The starting design was a 65-residue minibinder that laid a helix and the edge of a β-sheet against a peptidase from Streptosporangiaceae. All structures and outcomes here were computed, so they are predictions of binding and not measurements.

Target sequence: MLPLALALALIAPASTPAPAAAAPRTPEPISHTVSQDTPSNDITGYWTPSRMSAARPITRRSERPVQSLRKAGAPTALARTVPALPIKGSGQPRNVGKVFFTQGGQNYVCSASVVNSRGRNMLATAAHCVYDVGGWSKNWIFIPAYSYVKGKHNKPFGTWTVSRAVIEPEWARGFDPDFDYSFITVRPLAGRNIANVVGAQGIKWNQPATVSMRIFGYPAELPWNGSRVVSCLQTTELDTVPEAGIANHRFARCTLNGGSSGGPWVSNYSFPTGIGYLVGIQSMKWWDENGVTTWNSSPYLGDRAYALYRKLAG

Starting binder: MDEAYIEKRIRLLREHGYRNITVEYKDGAYYFYAEKDGKPSTIVVTTYQPRYYVEGKLVKVIQRI

Co-folded model of the target and the binder:
């Protein structure tokens, strides 16, 4: 008489893996319907030739003096040597244009470009061209291949109005320079979508530090005046600027100035087509201790920028 | 400038050798008082032109364009 005691090994139920800690959620982007001071079918009536000529780059906005930091002896920058390459002949990109907008009761200029989307209707620009301390921009127009020649504002592909803009909350709440980018939808003109008229840049994100890029914009300060698109070809680098609160910007040794922001940084640009890949968006200029502009910079277009683009791209 | 971005700025400064960081809002600007390599450094953040000073001398200006 020996009872075989089977030791029942308690089979612990297969442990349910602890739920993976939820990744921090990306903050919800801010979507805004762009408003107008006039009925939408009369926005070209707002932008008279006089208003267009009087519009200023946002860098001409006054700042409150900081008296304790106003020292004599900061040198005034002389006219800068600019490595920009003017667009020659008929090779001007059709999908890069000048922007006019109102913000805080004043009329300003920026730049933008058409980027590919399912709706054939998207621009890329700087967030500060859409929302800044003056509030949301309104009366926002885009003029592809704009020029001012012999007293005339040339609009070879017409004047386009916009509807919806998206920005990141870090820009809206803090003006964080790492988020100085925006995407905007464009209303049809004469039943046509803008990218079917002027073409569109591709878009790339998470690009390496060293890339050859052509930067386009409408700089409106000396030695320029905002009359023509200007470009600069440079190899880029990435940097952190802790004094500026910048975790990651793309830098190029270009000296484009006020009015050029929102313009595209384009890799693999083709002169015959006027098309390449948007990899950056013109945001800032940088001066050295002698007042010489030495760099332009763009926010780094990473996963956050692509997610923002996808919100509108369909 | 919101609280989250102020904290990001302080973190970036610490990660890059700045010590004894204090922040004050006055006269429409944020003042970041710090030191680096034993030298006083002040960063003044205004709307359009953040300025960086080392030992009271202007070193850098940044501008939206």
């Amino acid at each position: 008489m020996l009872p075989l005691a089977l030791a029942l090994a308690l089979i612990a139920p297969a442990s349910t893996p602890a739920p993976a800690a939820a990744a921090p959620r990306t903050p919800e982007p801010i979507s805004h319907t762009v408003s107008q001071d006039t009925p939408s079918n009369d926005i070209t009536g707002y932008w008279t030739p006089s208003r267009m000529s009087a519009a200023r780059p946002i860098t001409r906005r006054s700042e409150r003096p900081v008296q304790s930091l106003r020292k004599a002896g900061a040198p005034t920058a002389l006219a800068r040597t600019v490595p920009a390459l003017p667009i020659k002949g008929s090779g001007q990109p059709r999908n890069v244009g000048k922007v006019f907008f109102t913000q805080g009761g004043q009329n300003y200029v920026c730049s933008a470009s058409v980027v590919n989307s399912r709706g054939r209707n998207m621009l890329a620009t700087a967030a500060h061209c859409v929302y800044d301390v003056g509030g949301w921009s309104k009366n926002w127009i885009f003029i592809p291949a704009y020029s001012y020649v012999k007293g005339k504002h040339n609009k070879p592909f017409g004047t386009w109005t916009v509807s919806r803009a998206v920005i990141e909350p870090e820009w809206a709440r803090g003006f964080d320079p790492d988020f100085d980018y925006s995407f905007i939808t464009v209303r049809p003109l004469a039943g046509r979508n803008i990218a079917n008229v002027v073409g569109a840049q591709g878009i790339k994100w998470n690009q390496p530090a060293t890339v050859s890029m052509r930067i386009f914009g409408y700089p409106a300060e000396l030695p320029w005046n905002g009359s023509r698109v200007v470009s600069c070809l440079q190899t880029t680098e990435l940097d952190t600027v802790p004094e500026a609160g910048i975790a990651n910007h793309r830098f190029a040794r270009c000296t484009l100035n006020g009015g050029s922001s929102g313009g595209p940084w384009v890799s693999n640009y083709s002169f015959p087509t006027g098309i390449g890949y948007l990899v950056g968006i013109q945001s800032m200029k940088w001066w050295d201790e002698n007042g010489v502009t030495t760099w332009n910079s763009s926010p780094y277009l990473g996963d956050r920028a692509y997610a923002l683009y996808r919100k509108l791209a369909g | 400038m919101d609280e989250a971005y102020i904290e990001k700025r302080i973190r970036l400064l610490r990660e890059h050798g700045y010590r004894n960081i204090t922040v004050e809002y006055k006269d429409g600007a944020y003042y970041f008082y710090a030191e680096k390599d034993g030298k006083p450094s002040t960063i003044v953040v205004t709307t359009y032109q953040p300025r960086y000073y080392v030992e009271g001398k202007l070193v850098k200006v940044i501008q939206r364009i």

The binder's helix lay across the target's Arg173–Asp178 and Pro242–Ala247 segments. Its last strand paired with the target strand around Lys285 and Trp287, bringing the C-terminal Ile65 up to the target's Ser261, while a loop around binder Tyr48 met the target's Arg61 and Glu63. This design was the first template, the best so far against which substitutions were judged.

Round 1 tried Gly28Gln/Gln63Glu. Gly28 had no lasting target contact, while Gln63 lay against the target's Thr59 and hydrogen-bonded to its Lys285. The pair was predicted to be harmless, with no real gain, and the template stayed. Binder Glu63 formed a salt bridge with Lys285, but the binder's Tyr48 lost hydrogen bonds, which may have offset it.

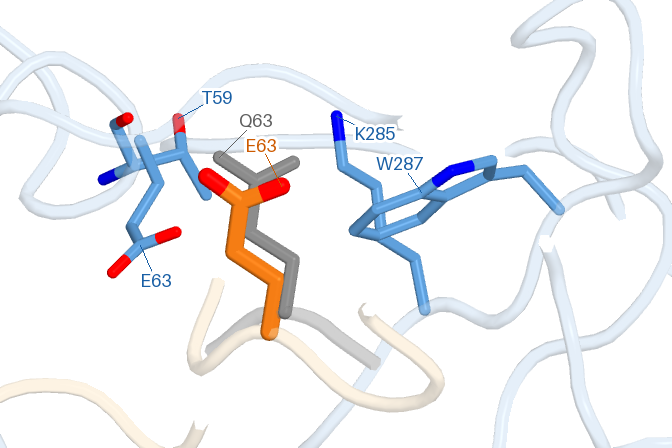
Gln63Glu with target Thr59, Lys285 and Trp287; in the close-ups the old side chain is gray, the new one orange and target residues blue. The close-ups each come from a single predicted structure, whose polar contacts are dashed; some don't hold up in repeat predictions, and the text doesn't count them.

Round 2 made Ile43Val/Tyr48Thr, where Ile43 had touched the target's Glu243, and Tyr48 its Arg61 and Glu63. The predicted effect was neutral, so neither was kept. Val43 still reached Glu243, and Thr48 gave up Arg61 but added a hydrogen bond to Glu63, apparently an even trade.

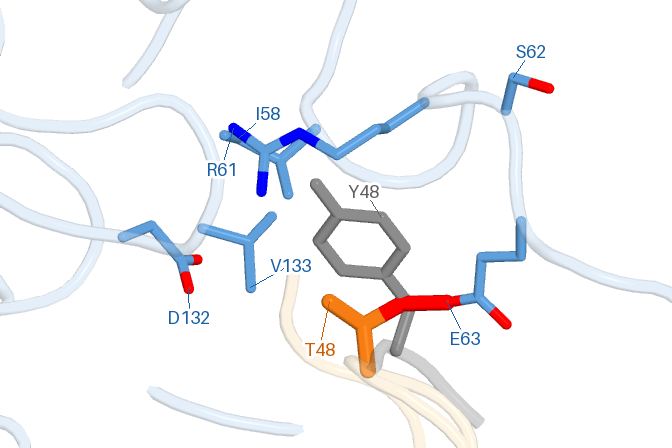
Tyr48Thr near target Arg61, Glu63 and Val133.

In round 3 came Ile62Leu/Arg64Lys. Ile62 sat among the target's Ala244, Met284 and Trp286; Arg64 lay against its His128 and Trp171 and paired with its Asp132. Together they were predicted to be very harmful. Lys64 kept those partners, but Leu62 exchanged Ala244 and Met284 for Ile246, and binder Tyr5 lost its hydrogen bonds. Isoleucine's branching may have suited this spot better, though lysine could share the blame.

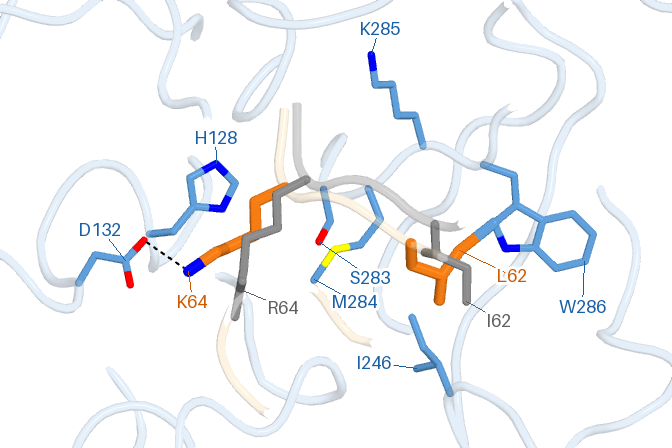
Ile62Leu/Arg64Lys among target His128, Asp132, Ile246, Met284 and Trp286.

Round 4, Leu13Tyr/Tyr52Phe, replaced residues resting on the target's Pro242 and Glu243, respectively. The prediction was that this was harmful. Both contacts survived and Tyr13 also reached Glu243, but the binder's sheet lost touch with target Leu69, perhaps because the larger ring nudged the fold.

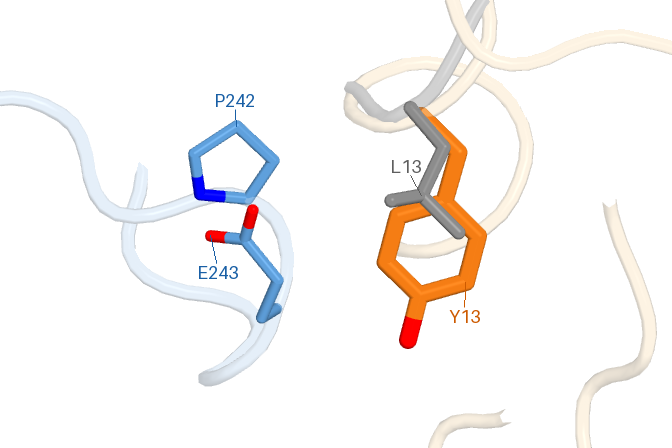
Leu13Tyr beside target Pro242 and Glu243.

Round 5 introduced Thr47Pro/Gln49Arg. Thr47 touched the target's Val133, and Gln49 only grazed its Glu63. This pair was predicted to be helpful and became the template. Pro47 stayed on Val133, while Arg49 hydrogen-bonded to the backbone of target Thr59 and Arg61. Arginine's reach and a proline-stiffened loop could both have contributed.

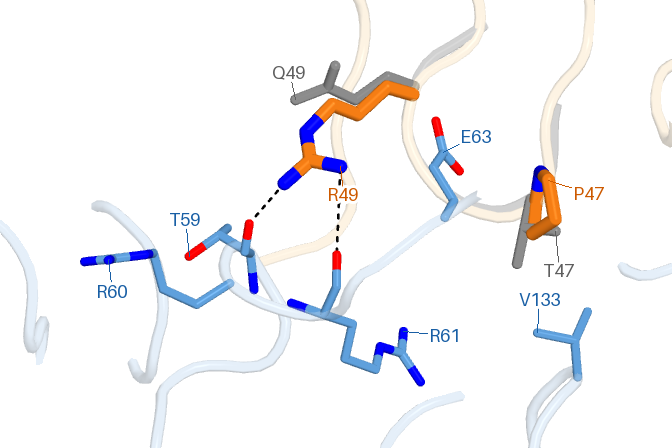
Thr47Pro/Gln49Arg with target Thr59, Arg61, Glu63 and Val133.

Round 6 tested Tyr48Lys/Tyr52Val. Tyr48 now lay against the target's Arg61, Glu63 and Val133, and Tyr52 against its Glu243. The combination came out as harmful in the prediction. Val52 kept its contact, but Lys48 left Arg61 and Val133 and bonded to the backbone of target Thr59, while binder Arg49 lost its backbone partners. The two cations may have competed.

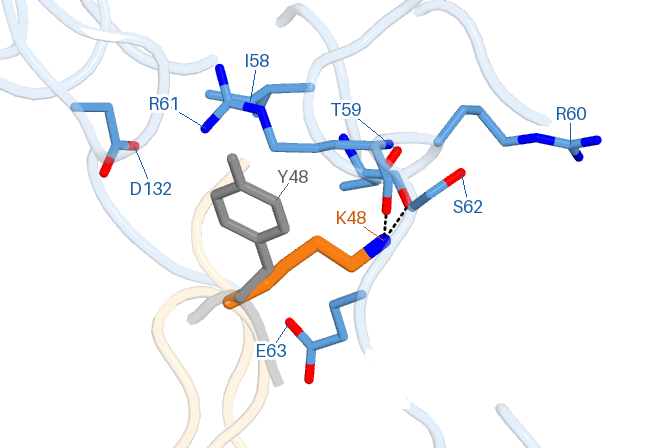
Tyr48Lys near target Thr59, Arg61 and Glu63.

Leu58Lys/Ile65Ser followed in round 7. Leu58 touched the target's Pro75, while Ile65 nestled among its Asn257, Gly258, Gln282 and Met284, held by backbone hydrogen bonds. A harmful effect was predicted. Lys58 paired with target Glu63, but Ser65 lost much of the packing and several backbone bonds, and the binder shifted. Serine was probably too small to anchor the terminus.

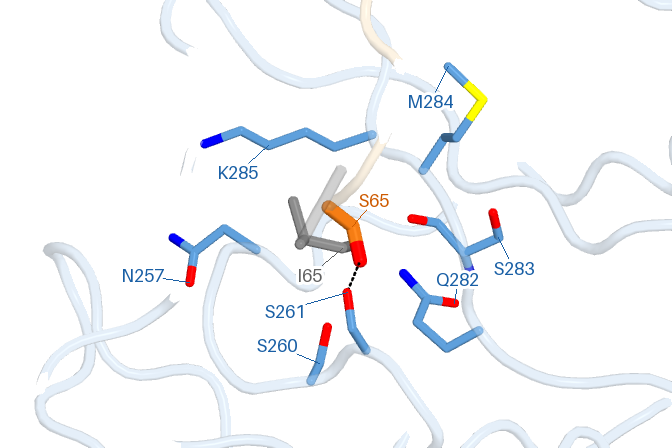
Ile65Ser among target Ser261, Gln282, Ser283 and Met284.

Round 8 made Tyr5Phe/Arg51Ile. Tyr5 lay on the target's Gly174, Asp176 and Pro177 and hydrogen-bonded to the backbone of its Ala244 and Gly245; Arg51 paired with its Glu63. These substitutions were predicted to do harm. Phe5 retained the packing but had no hydroxyl to bond with, and Ile51 made no stable contact. Either polar loss could have been responsible.

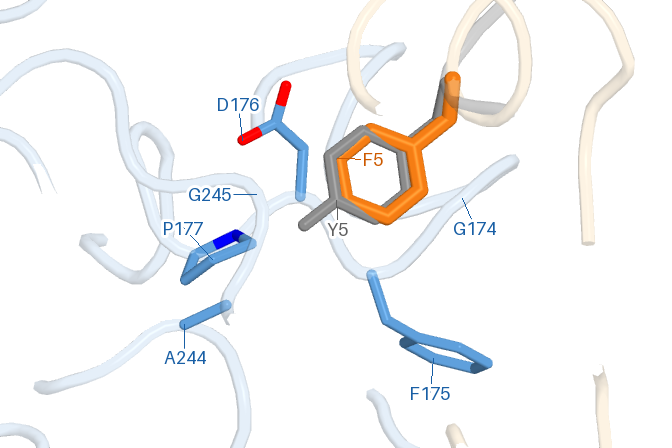
Tyr5Phe with target Asp176, Pro177, Ala244 and Gly245.

Round 9 took Tyr5Met/Tyr48Trp, changing the tyrosines beside the target's Gly245 and Arg61, respectively. The result was predicted to be harmful. Met5 lost the hydrogen bonds and the contact with target Pro177, and Trp48 kept its packing but not the backbone bond to target Glu63. As with phenylalanine, the missing hydroxyl at position 5 was a plausible cause.

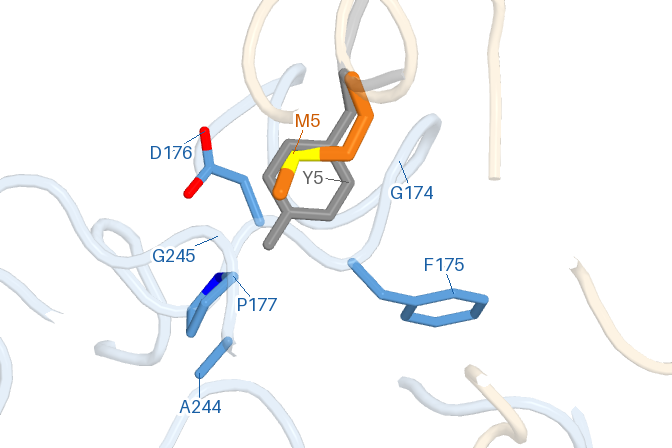
Tyr5Met with target Gly174, Asp176, Pro177 and Gly245.

Round 10 brought Val59Lys/Lys60Leu. Val59 bonded through its backbone to the target's Glu289, and Lys60 lay on its Trp286. Predicted to be helpful, both joined Pro47 and Arg49 in the template. Lys59 made a salt bridge with Glu289 in place of the backbone bond, and Leu60 rested on Trp286. The likely benefit came from putting charge beside an acid and hydrocarbon beside an indole.

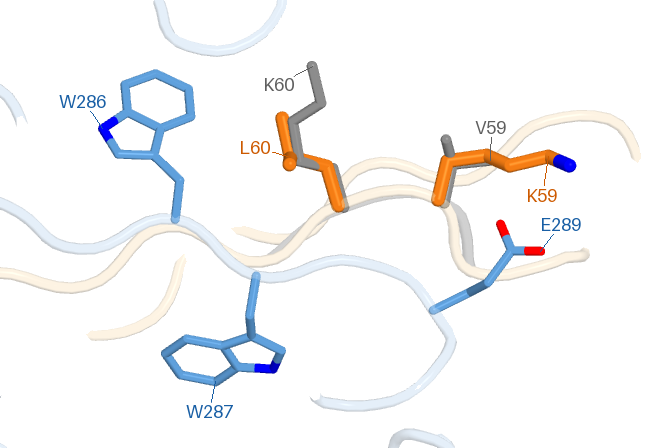
Val59Lys/Lys60Leu against target Trp286, Trp287 and Glu289.

In round 11, Arg49Tyr/Tyr53Lys replaced an arginine engaging the target's Thr59, Arg61 and Glu63, and a tyrosine brushing its Leu69. The predicted harm was large. Tyr49 merely skimmed Glu63, and Lys53 found no regular partner. Losing arginine's hydrogen bonds and salt bridge seemed the likelier cause, though Tyr53 may have supported the fold.

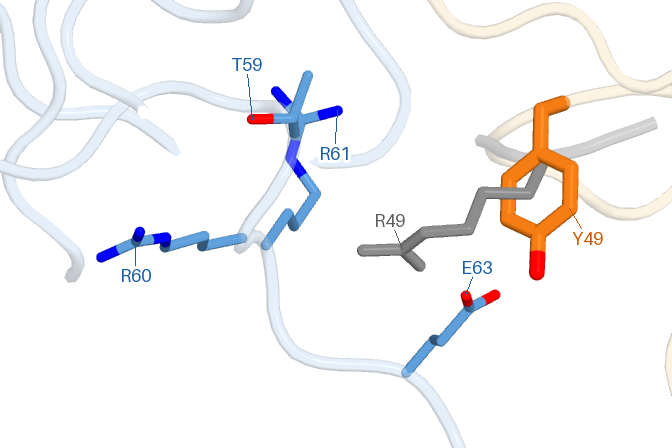
Arg49Tyr near target Thr59, Arg61 and Glu63.

Round 12 combined Leu13Val/Tyr48Phe, at residues touching the target's Pro242 and its Arg61, Glu63 and Val133, respectively. This was predicted to be strongly harmful. Both replacements kept their partners, and small losses elsewhere hardly explained the result. Valine's poor helix propensity was one possibility.

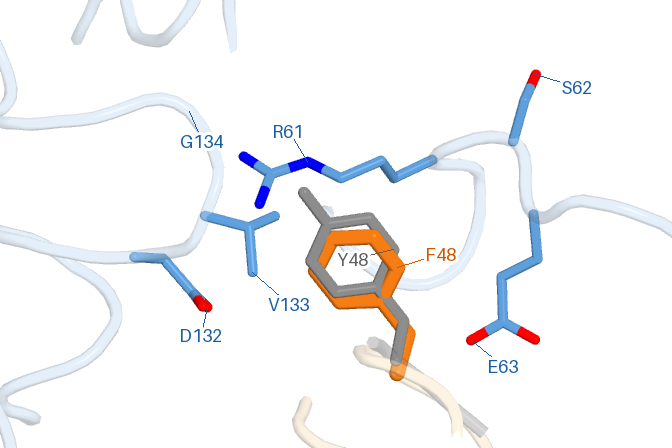
Tyr48Phe beside target Arg61, Glu63 and Val133.

Round 13 tried Leu60Met/Arg64Thr. Leu60 covered the target's Trp286, and Arg64 met its His128, Trp171 and Asp132. The pair was predicted to be harmful. Met60 stayed on Trp286, whereas Thr64 touched His128 and target Met284 but lost Trp171 and the salt bridge, presumably being too short as well as uncharged.

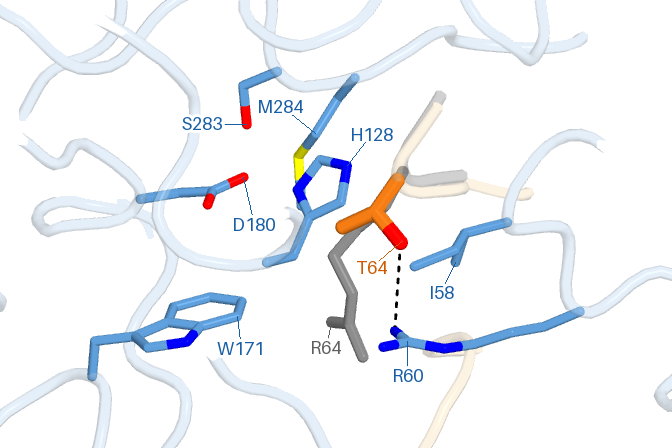
Arg64Thr with target His128, Trp171 and Met284.

For round 14 the substitutions were Tyr52Arg/Lys57Tyr. Tyr52 rested on the target's Glu243, and Lys57 was just within reach of its Arg70. The prediction marked them as very harmful. Both new side chains leaned on Glu243 without a salt bridge, and the binder moved, losing hydrogen bonds from its Asp2 and Tyr5. Crowding may have displaced the helix.

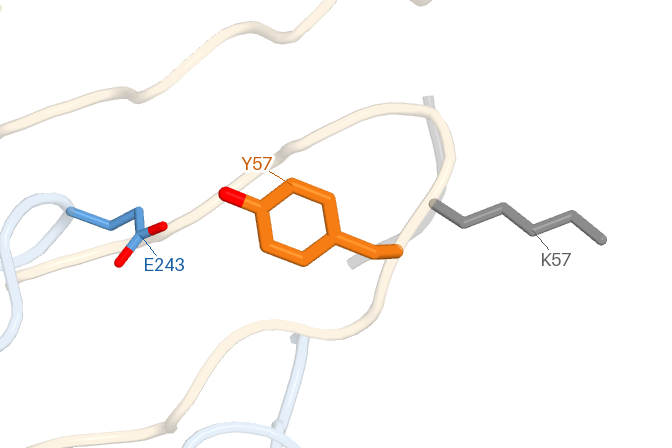
Lys57Tyr beside target Glu243, with the old binder laid onto the new pose.

Round 15 made Arg9Trp/Ile65Ala. Arg9 hydrogen-bonded to the backbone of target Glu243 and Ala244, and Ile65 occupied the hollow by target Ser261. This change was predicted to be harmful. Trp9 bonded to the backbone of target Pro242 instead. Ala65 kept the backbone bonds but lost several packing partners, suggesting that side-chain bulk mattered there too.

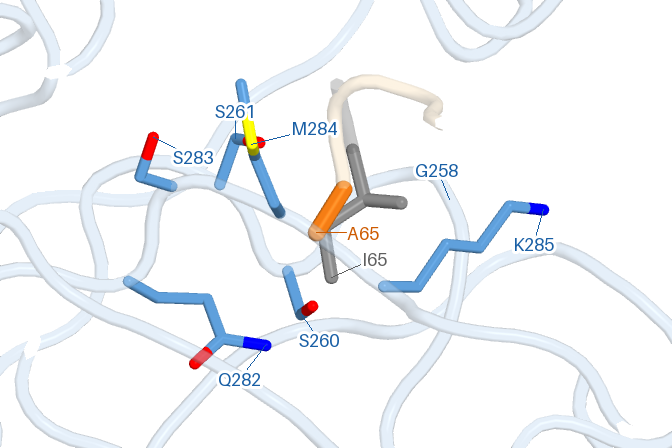
Ile65Ala among target Gly258, Ser261, Gln282 and Met284.

Round 16 tested Leu13Arg/Thr46Ile, where Leu13 touched the target's Pro242 and Thr46 hydrogen-bonded to its Glu63. A severely harmful effect was predicted. Arg13 stayed on Pro242, but Ile46 turned to target Val66, and binder Tyr48 also lost its bond to Glu63. A loosened loop or the charge at position 13 could have accounted for it.

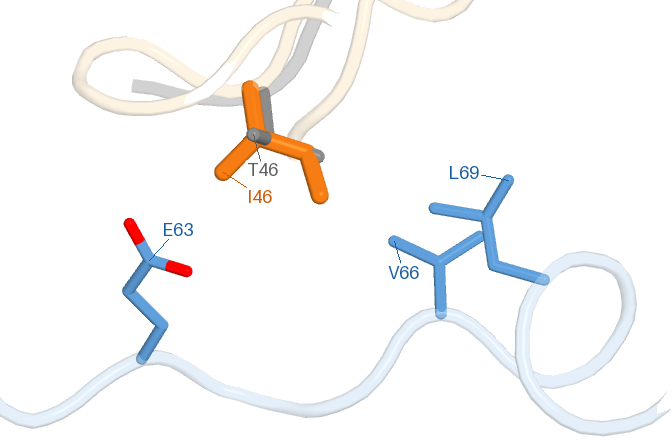
Thr46Ile near target Glu63, Val66 and Leu69.

Round 17 introduced Lys8Ser/Gln63Asp. Lys8 formed salt bridges with the target's Asp176 and Asp178, and Gln63 lay along its Thr59, Lys285 and Trp287. These were predicted to be highly harmful. Ser8 lost contact with the target, while Asp63 paired with Lys285 and hydrogen-bonded to Trp287. Since glutamate had been tolerated at position 63, the missing lysine was the stronger suspect.

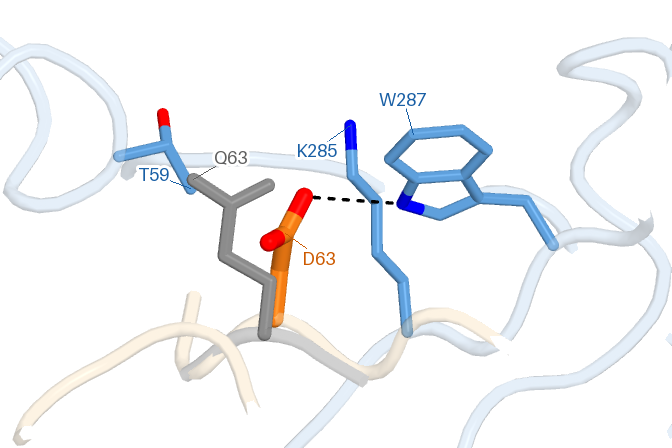
Gln63Asp with target Thr59, Lys285 and Trp287.

The best design overall was the round 10 template, carrying Thr47Pro/Gln49Arg/Val59Lys/Lys60Leu. It was predicted to bind far better than the start, with a confidently modelled interface.

Final binder: MDEAYIEKRIRLLREHGYRNITVEYKDGAYYFYAEKDGKPSTIVVTPYRPRYYVEGKLKLVIQRI

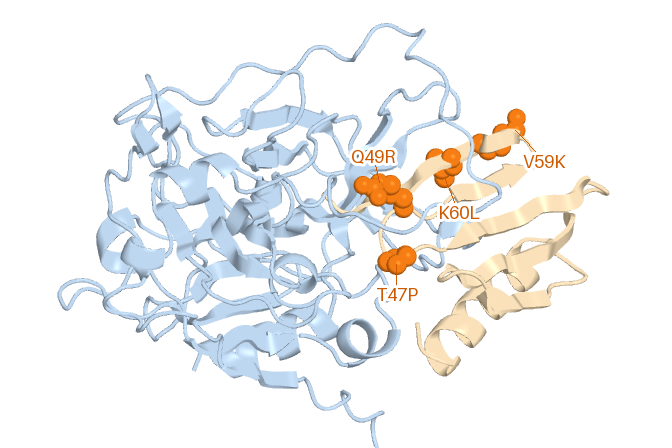
The final complex, with the target pale blue, the binder pale orange and side chains differing from the start as orange spheres.

Because substitutions always came in pairs, single-position preferences remained inferences. The predictions favored a binder strand paired along the target's Ser283–Trp287, with Lys59 facing target Glu289, Leu60 on Trp286, Ile62 against Met284, Arg64 reaching Trp171 and Asp132, and a bulky Ile65 by Ser261. On the binder's helix they favored Tyr5 and Arg9 for bonding to target backbone, Lys8 for the Asp176/Asp178 patch, and Leu13 on Pro242. In its loop they favored Pro47 on target Val133, with Thr46 and Arg49 engaging target Glu63. They disfavored shrinking the C-terminal side chains, stripping hydroxyls or positive charges from these polar contacts, and crowding the target's Glu243.